The target is a HEPN domain-containing protein from Micrococcales, an order of bacteria, and the sequence shown may be only one domain of it. The binder is a nanobody. Everything here, structures and outcomes alike, comes from computer prediction; nothing has been tested in an assay.

Target sequence: MASKTLEIFNRLVAQTYELEAAASSAEVEGPPGIAPILRRSAFLLTVAALDSYFHERAISLLGECAKKGGEDAQRVASYVGKSVSEVSSDLGSSYIRLQLSFKTLVAPKNIDKFLMALGHSAEDAWLAVAFNLSSRPDRLRRYLEIVYDRRNQIAHEADWDVARFDFRPMERAHLEDCLLAVTNLVEKFDQYLEANK

Starting nanobody sequence: QVQLVESGGGSVQAGGSLRLSCAASGSLSSMNFLGWYRQAPGKQRELVAAIVDGTFIYYADFVKGRFTISRDNAKNTVYLQMNSLKPEDTAVYYCKADKRIGPDSLSSYSYWGQGTQVTVSS

Co-folded model of the target and the binder:
Amino acid sequence: MASKTLEIFNRLVAQTYELEAAASSAEVEGPPGIAPILRRSAFLLTVAALDSYFHERAISLLGECAKKGGEDAQRVASYVGKSVSEVSSDLGSSYIRLQLSFKTLVAPKNIDKFLMALGHSAEDAWLAVAFNLSSRPDRLRRYLEIVYDRRNQIAHEADWDVARFDFRPMERAHLEDCLLAVTNLVEKFDQYLEANK
Amino acid sequence: QVQLVESGGGSVQAGGSLRLSCAASGSLSSMNFLGWYRQAPGKQRELVAAIVDGTFIYYADFVKGRFTISRDNAKNTVYLQMNSLKPEDTAVYYCKADKRIGPDSLSSYSYWGQGTQVTVSS
Repeated sequence: MASKTLEIFNRLVAQTYELEAAASSAEVEGPPGIAPILRRSAFLLTVAALDSYFHERAISLLGECAKKGGEDAQRVASYVGKSVSEVSSDLGSSYIRLQLSFKTLVAPKNIDKFLMALGHSAEDAWLAVAFNLSSRPDRLRRYLEIVYDRRNQIAHEADWDVARFDFRPMERAHLEDCLLAVTNLVEKFDQYLEANK
Repeated sequence: QVQLVESGGGSVQAGGSLRLSCAASGSLSSMNFLGWYRQAPGKQRELVAAIVDGTFIYYADFVKGRFTISRDNAKNTVYLQMNSLKPEDTAVYYCKADKRIGPDSLSSYSYWGQGTQVTVSS
């Protein structure tokens, strides 16, 4: 069963498909320089949707774990840097949301820490997700690192390539591969998280 | 394009064994994923076992050491050895091969076989 958070993610991604359609139209009808700008924007929004997915899943699942008490609550408290009483309280989800607002959950290391705070083996989780993507854990982790690095290049360097004295290319194939891969990854992570609540 | 043909299915009593074969019309050595799936009536297709990148092997939890996936590159064939079969293993078994669209892509072209029936009587 798909989570509500996955449903929201899919709606966010639908906006990026509209940006790709506009970019493709611009290549035919002009102006010629707008297509890569639209595709960089779509790429940033795709990564934002991915990060938002993990943030909202983390807030929800860690909140549930904190209410179980015991070792679960201790792991959540340690992860967010709060006391057990704070994370177990009626305001626990708000404390978790605030602390996570400073973390990027696209980076594989941060996903690992989130999974371990849930009491999961990060290794087993990545294996299960990779299994359902016809892939391997190291390939999934590397893909996320590449996506995260490209997002930082766009966000912090305006996608400028000093060595080329030009912008890095952003073509339809690059964006479409990212959209498909991120969508499939999120779907399989959601399946894993739902099956192992 | 690649065609996959499964064989070796049939009826067997509980506790018995079957060996499924998946013969490919194209080179399996170029495939990044080789897997066996099954689908029981009224259920969704589920992954049973897989070989990824030639050496990384997965088994579904329900396999519990009863099945072994293997390949023979010279014969261009993937196998599933199924031992200690149970009635709940009754399903159509499908072979799948994926070729990545590019070396860094998570997206693949997928090729499916027609399926072979496995029936396990109690």

Residues are numbered sequentially along each chain as shown, not by an antibody numbering scheme. The site on the target is mostly helical, with a short loop, Ser134 to Arg136, in the middle. Leu127, Phe131, Leu140 and Ala181 offer greasy surface, while Arg136, Arg139 and Arg142 make much of the site positively charged. Asp177 adds an acidic spot.

In the starting design, the binder's Phe33 (CDR1) rests on the target's Ser134. In CDR2, Asp53 forms a salt bridge with the target's Arg136, and Tyr58 covers Leu127 and Phe131. In CDR3, Lys96 and Asp98 hydrogen-bond to the target's Ser134, Asp104 pairs with Arg142, Ser105 bonds to Arg139 and Asp177, and Leu106 sits among Leu140, Tyr143 and Ala181.

The first mutant carries one change in CDR3, Arg100 to Trp, and the modelled interface improves greatly. The old arginine lies against the target's Arg139, placing two positive charges close together. The new tryptophan still covers Arg139, reaches Ser135 and Arg136 as well, and hydrogen-bonds to the backbone of Ser134. Removing the like-charge clash while adding a broad aromatic surface probably helps. This mutant becomes the current lead.

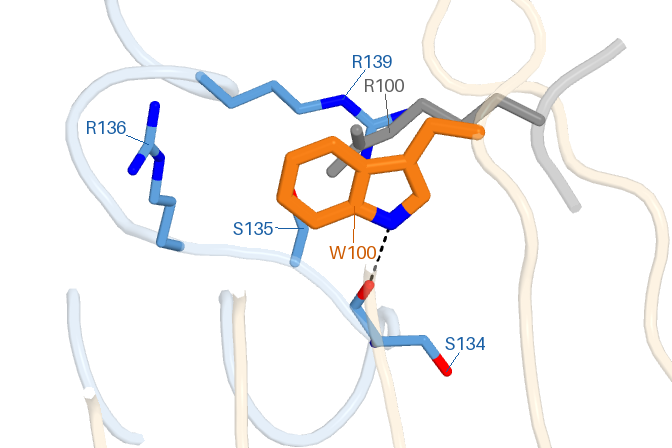
Arg100 to Trp, with the old side chain in gray, the new one in orange and the target's Ser134, Ser135, Arg136 and Arg139 in blue. The close-ups each come from a single predicted structure, whose polar contacts are dashed; some don't hold up in repeat predictions, and the text doesn't count them.

The next mutant combines Val52 to Ser and Phe56 to Val in CDR2 with Trp100 to Asn in CDR3. The modelled interface deteriorates severely, and the prediction no longer settles on a reliable placement. In the current lead, Val52 touches the target's Arg136, Phe56 has no steady contact, and Trp100 spans Ser134 to Arg136 and Arg139. Asparagine is much smaller than tryptophan and not aromatic, which may contribute, but the three changes can't be separated. The lead stays.

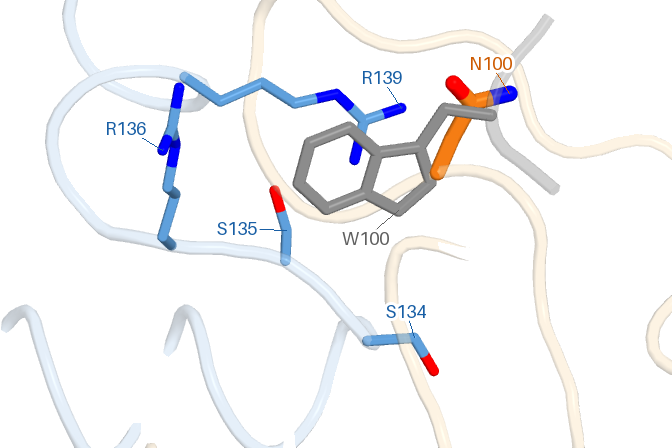
Trp100 to Asn laid onto the earlier design's pose, with the target's Ser134, Ser135, Arg136 and Arg139.

Asp53 to Arg, a single change in CDR2, makes the modelled interface deteriorate severely, again without a trustworthy pose. In the lead, Asp53 holds the target's Arg136 through a salt bridge. Arginine reverses the charge, so attraction likely turns into repulsion. The lead is unchanged.

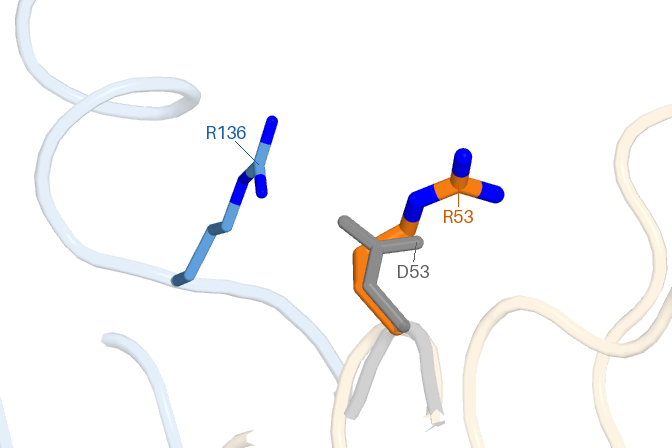
Asp53 to Arg laid onto the earlier design's pose, with the target's Arg136.

Another mutant joins Asn32 to Asp in CDR1, Phe56 to Met in CDR2 and Ser107 to Leu in CDR3, and the modelled interface improves plainly. Residue 32 has no steady contact before or after. Met56 now lies on the target's Phe131 and Arg136, where Phe56 had no lasting partner. Ser107 gives up a hydrogen bond to Asp177, and Leu107 instead covers Asp177, Leu180 and Ala181. More greasy contact is a plausible reason, though the mutant doesn't show which change matters. All three are carried forward in the new current lead.

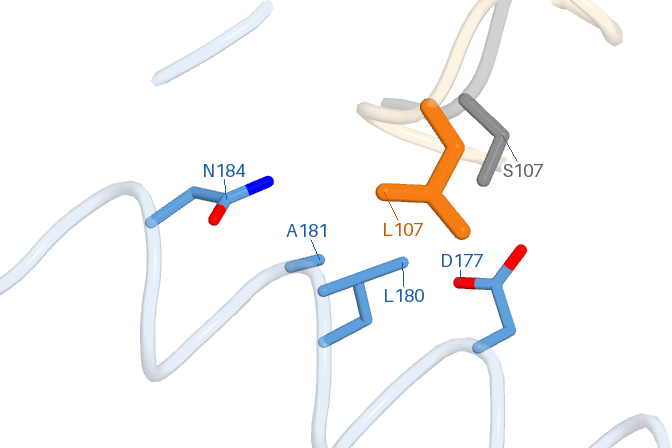
Ser107 to Leu, with the target's Asp177, Leu180, Ala181 and Asn184.

With Lys96 to Ser in CDR3, the modelled interface deteriorates severely and no dependable pose remains. Lys96 hydrogen-bonds to the target's Ser134 in the lead. Serine is also polar but far shorter, so it may fail to reach that partner. The lead is kept.

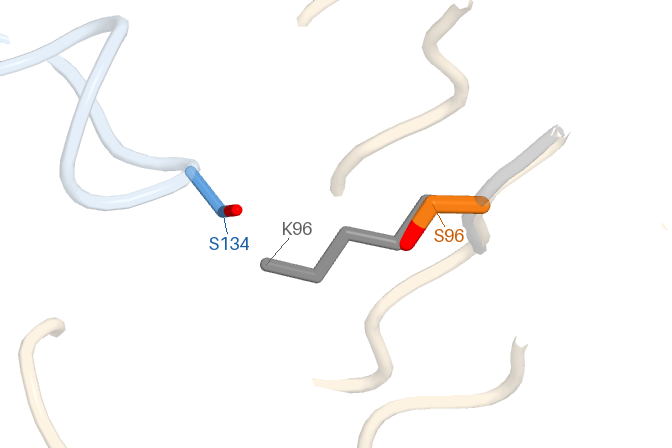
Lys96 to Ser laid onto the earlier design's pose, with the target's Ser134.

Phe33 to Leu, in CDR1, also makes the modelled interface deteriorate severely. Yet Leu33 still rests on the target's Ser134, as Phe33 does, and the binder's Val52 even gains contact with Ser135. The listed contacts don't account for so large a drop; the loss of an aromatic ring is one possible factor. This change is dropped.

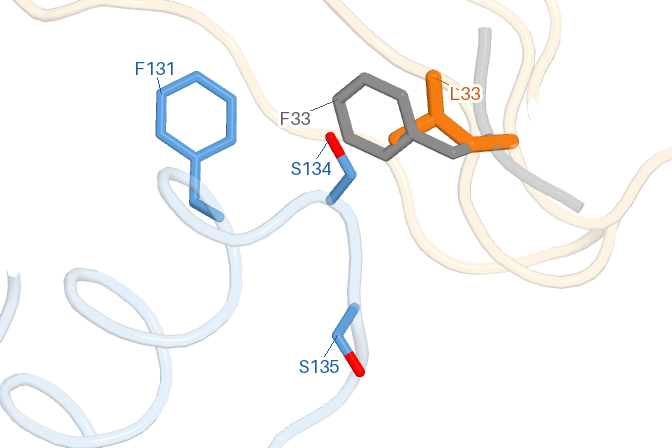
Phe33 to Leu, with the target's Phe131, Ser134 and Ser135.

In the CDR3 mutant Leu106 to Phe, the modelled interface deteriorates, though not drastically. Phe106 keeps the target's Leu140, Tyr143 and Ala181 and adds Leu133, Leu180 and Asn184, but leaves Arg139. Elsewhere, the binder's Asp98 loses its hydrogen bond to Ser134 and Leu107 moves off Ala181. The larger side chain may fill this spot at its neighbours' expense. The lead stands.

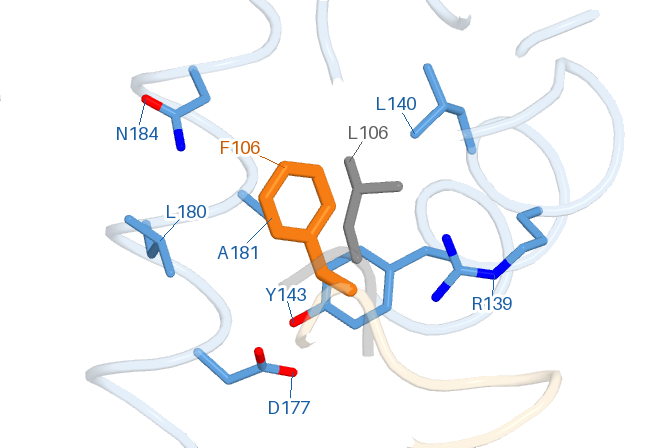
Leu106 to Phe, with the target's Arg139, Leu140, Tyr143, Asp177, Leu180, Ala181 and Asn184.

Leu106 to Ile leaves the modelled interface about as it was. Ile106 keeps the target's Leu140, Tyr143 and Ala181, and exchanges Arg139 for Leu185. The two side chains are equally greasy and similar in size, which fits the even result. The lead isn't replaced.

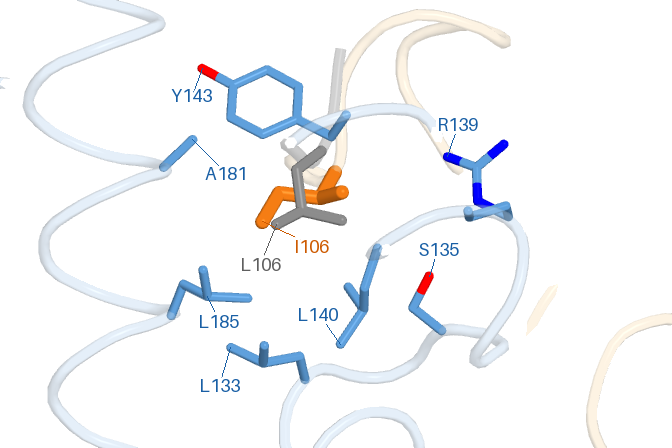
Leu106 to Ile, with the target's Leu133, Ser135, Arg139, Leu140, Tyr143, Ala181 and Leu185.

A further mutant pairs Met56 to Gln in CDR2 with Trp100 to Phe and Leu106 to Phe in CDR3. The modelled interface deteriorates severely. Gln56 makes only glancing contact with the target's Leu127 and Phe131. Phe100 still covers Ser135, Arg136 and Arg139 but lacks tryptophan's hydrogen bond to the Ser134 backbone. Leu106 to Phe alone is already unfavorable, though less so, and the rest of the drop can't be divided between the other two changes. None is kept.

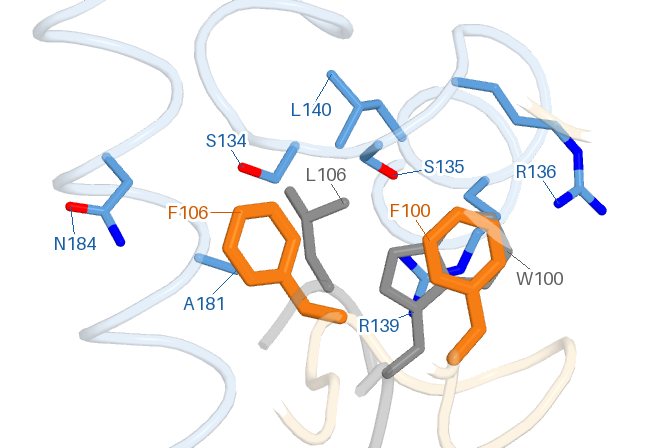
Leu106 to Phe and Trp100 to Phe, with the target's Ser134, Ser135, Arg136, Arg139, Leu140, Ala181 and Asn184.

Ser105 to Pro, in CDR3, makes the modelled interface deteriorate. Ser105 bonds to the target's Arg139 through its backbone and also hydrogen-bonds to Asp177; Pro105 has neither bond and lies on Leu140 and Tyr143 instead. The salt bridge between the binder's Asp104 and the target's Arg142 disappears too. Trading a polar side chain for a greasy one probably costs more here than the new contacts return. The lead remains.

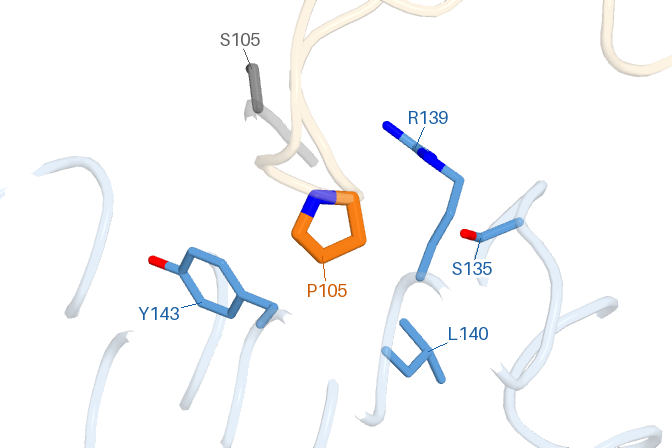
Ser105 to Pro, with the old binder laid onto the new pose and the target's Ser135, Arg139, Leu140 and Tyr143.

The next mutant has Asp53 to Glu in CDR2, with Ser105 to Asn and Leu106 to Thr in CDR3, and its modelled interface deteriorates while the binder shifts on the target. Glu53 keeps the salt bridge with Arg136. Asn105 keeps the backbone bond to Arg139 but not the one to Asp177. Thr106 leaves Leu140 and Ala181, keeping Tyr143 and touching Arg142. Threonine is smaller and more polar than leucine, a possible weakness in a greasy spot, but no single change can be blamed. The lead is retained.

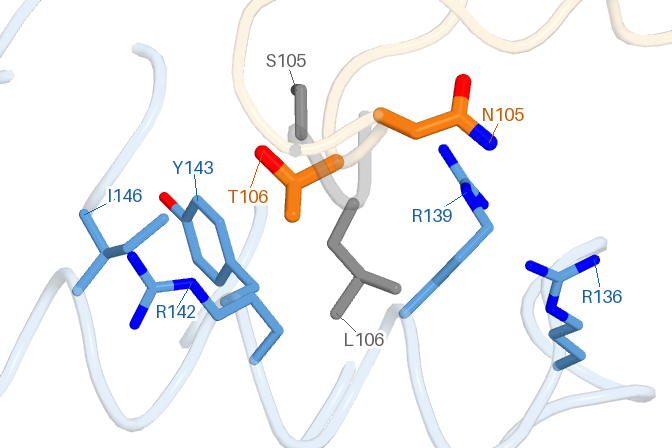
Leu106 to Thr and Ser105 to Asn, with the old binder laid onto the new pose and the target's Arg136, Arg139, Arg142, Tyr143 and Ile146.

For Tyr58 to Met in CDR2, the modelled interface deteriorates. Met58 still lies on the target's Phe131, as Tyr58 does, but the binder's Val52 and Met56 both lose Phe131, and Met56 loses Arg136. Without its aromatic ring, position 58 may support this patch less well. The change is not adopted.

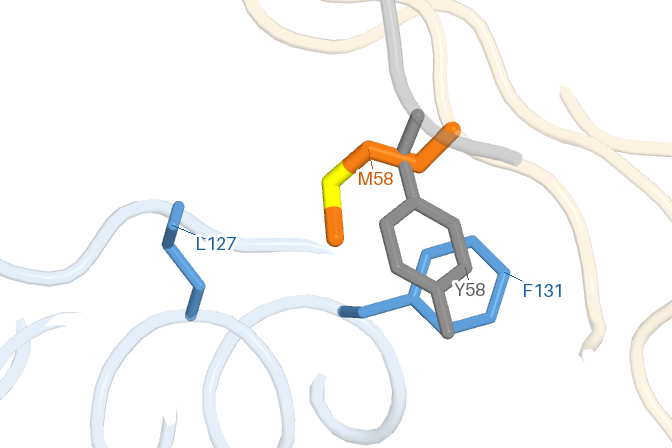
Tyr58 to Met, with the target's Leu127 and Phe131.

Leu107 to Ala, in CDR3, leaves the modelled interface essentially unchanged. The small alanine only grazes the target's Arg139 and Asp177, giving up Leu180 and Ala181. The binder's Phe33 gains Phe131, and Tyr37 gains a hydrogen bond to Ser134. Leucine's bulk therefore seems dispensable here. The lead is still the reference.

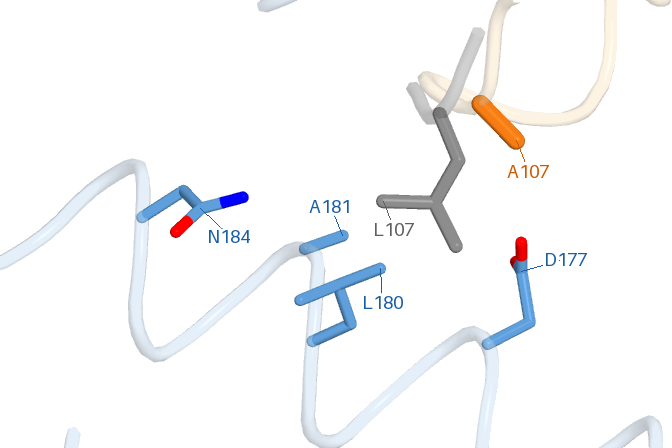
Leu107 to Ala, with the target's Asp177, Leu180, Ala181 and Asn184.

One mutant brings together Phe33 to Arg, Asp53 to Arg and Leu107 to Phe, across all three CDRs. The modelled interface deteriorates severely, and no reliable pose is left. In the lead, Phe33 rests on the target's Ser134, Asp53 pairs with Arg136, and Leu107 covers Asp177, Leu180 and Ala181. Asp53 to Arg is just as damaging alone, so two extra positive charges near the target's arginines are a likely problem; what the other changes do is unclear. The lead holds.

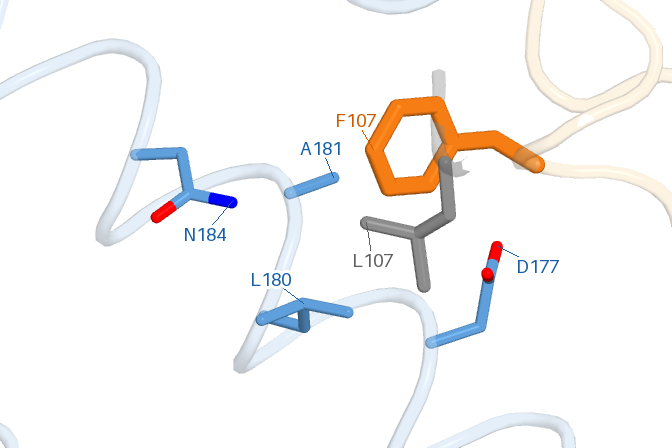
Leu107 to Phe, with the target's Asp177, Leu180, Ala181 and Asn184.

Val52 to Ala, a small trim in CDR2, improves the modelled interface plainly. Ala52 keeps the target's Phe131 and adds Arg136. The binder's Phe33 now reaches Phe131 and Ser135, and Tyr37 hydrogen-bonds to Ser134. The smaller side chain may let its neighbours sit closer. This mutant becomes the current lead.

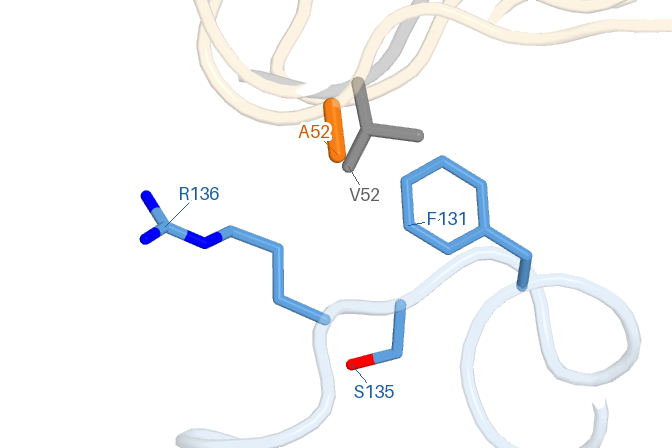
Val52 to Ala, with the target's Phe131, Ser135 and Arg136.

Met56 to Leu, in CDR2, brings no real change to the modelled interface. Leu56 keeps the target's Phe131 and Arg136 and adds Leu127, while the binder's Asp98 loses its hydrogen bond to Ser134. Both side chains are greasy and of similar size, consistent with a tie. Met56 stays in the lead.

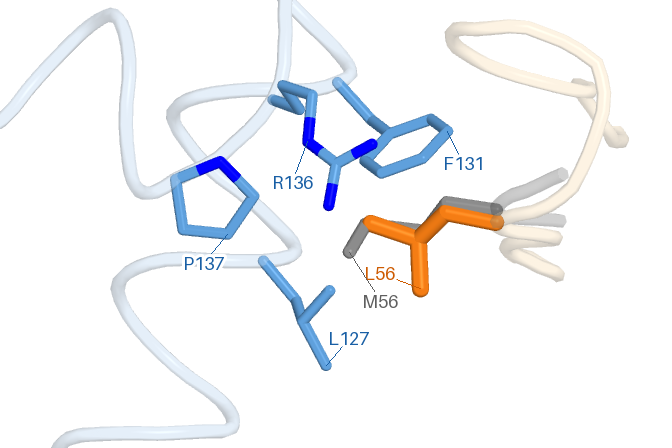
Met56 to Leu, with the target's Leu127, Phe131, Arg136 and Pro137.

In the mutant Asp98 to Arg, in CDR3, the modelled interface deteriorates severely. Arg98 still touches the target's Ser134 and hydrogen-bonds to the backbone of Leu133 and Ser134. However, the binder's Phe33 loses Ser135, Pro103 loses its backbone bond to Arg142, and Leu106 loses Leu185. Swapping a negative charge for a positive one probably suits this arginine-rich site badly. The lead is unaffected.

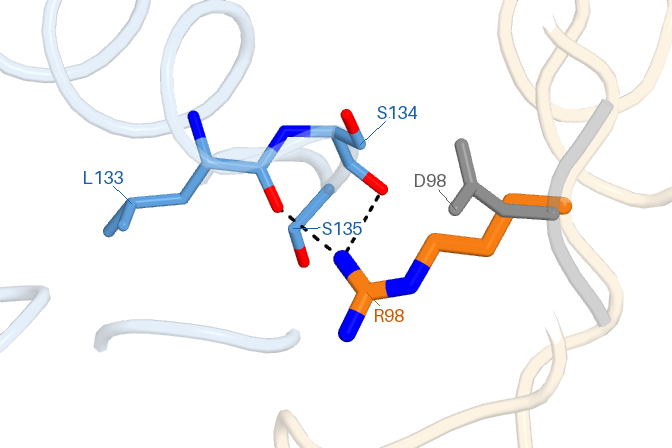
Asp98 to Arg, with the target's Leu133, Ser134 and Ser135.

The overall best is therefore the lead reached with Val52 to Ala. It differs from the start by Asn32 to Asp, Val52 to Ala, Phe56 to Met, Arg100 to Trp and Ser107 to Leu, and its modelled interface is far better than the starting one.

Final nanobody sequence: QVQLVESGGGSVQAGGSLRLSCAASGSLSSMDFLGWYRQAPGKQRELVAAIADGTMIYYADFVKGRFTISRDNAKNTVYLQMNSLKPEDTAVYYCKADKWIGPDSLLSYSYWGQGTQVTVSS

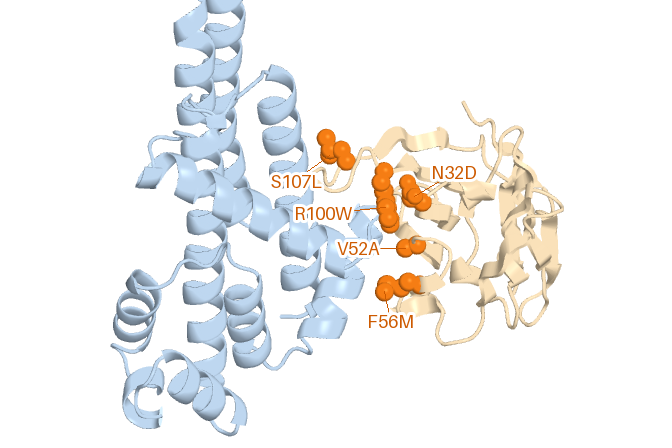
The whole final complex, with the target in pale blue, the binder in pale orange and the side chains that differ from the start as orange spheres.

What this target wants, as far as the predictions favor anything, is a binder that pairs negative charge with its arginines and covers its greasy helices. Asp53 carries the contact with the target's Arg136, and arginine there should be avoided; glutamate keeps the salt bridge, but was modelled only alongside other changes. Asp98 is also favored over arginine. Asp104 pairs with Arg142, though no mutant changes it directly. Lys96 is the exception to the charge pattern: this long, polar side chain bonds to Ser134, and serine is a poor substitute.

Position 100 favors tryptophan over arginine. Asparagine and phenylalanine appear only in failing combinations, so their own effects remain uncertain. Phe33 is strongly favored over leucine, and Tyr58 over methionine, so aromatic side chains look valuable at both. At 106, leucine and isoleucine serve equally well, phenylalanine is worse, and threonine is doubtful. Ser105 is better than proline.

Position 52 favors small alanine over valine, while serine there is unresolved. Position 56 accepts methionine or leucine, and position 107 tolerates leucine or alanine, which makes both more forgiving places to vary. Asp32 has no steady contact, so its share in the gain is unknown. Above all, the predictions advise against adding positive charge beside the target's arginines, and against judging a change by the number of contacts it gains.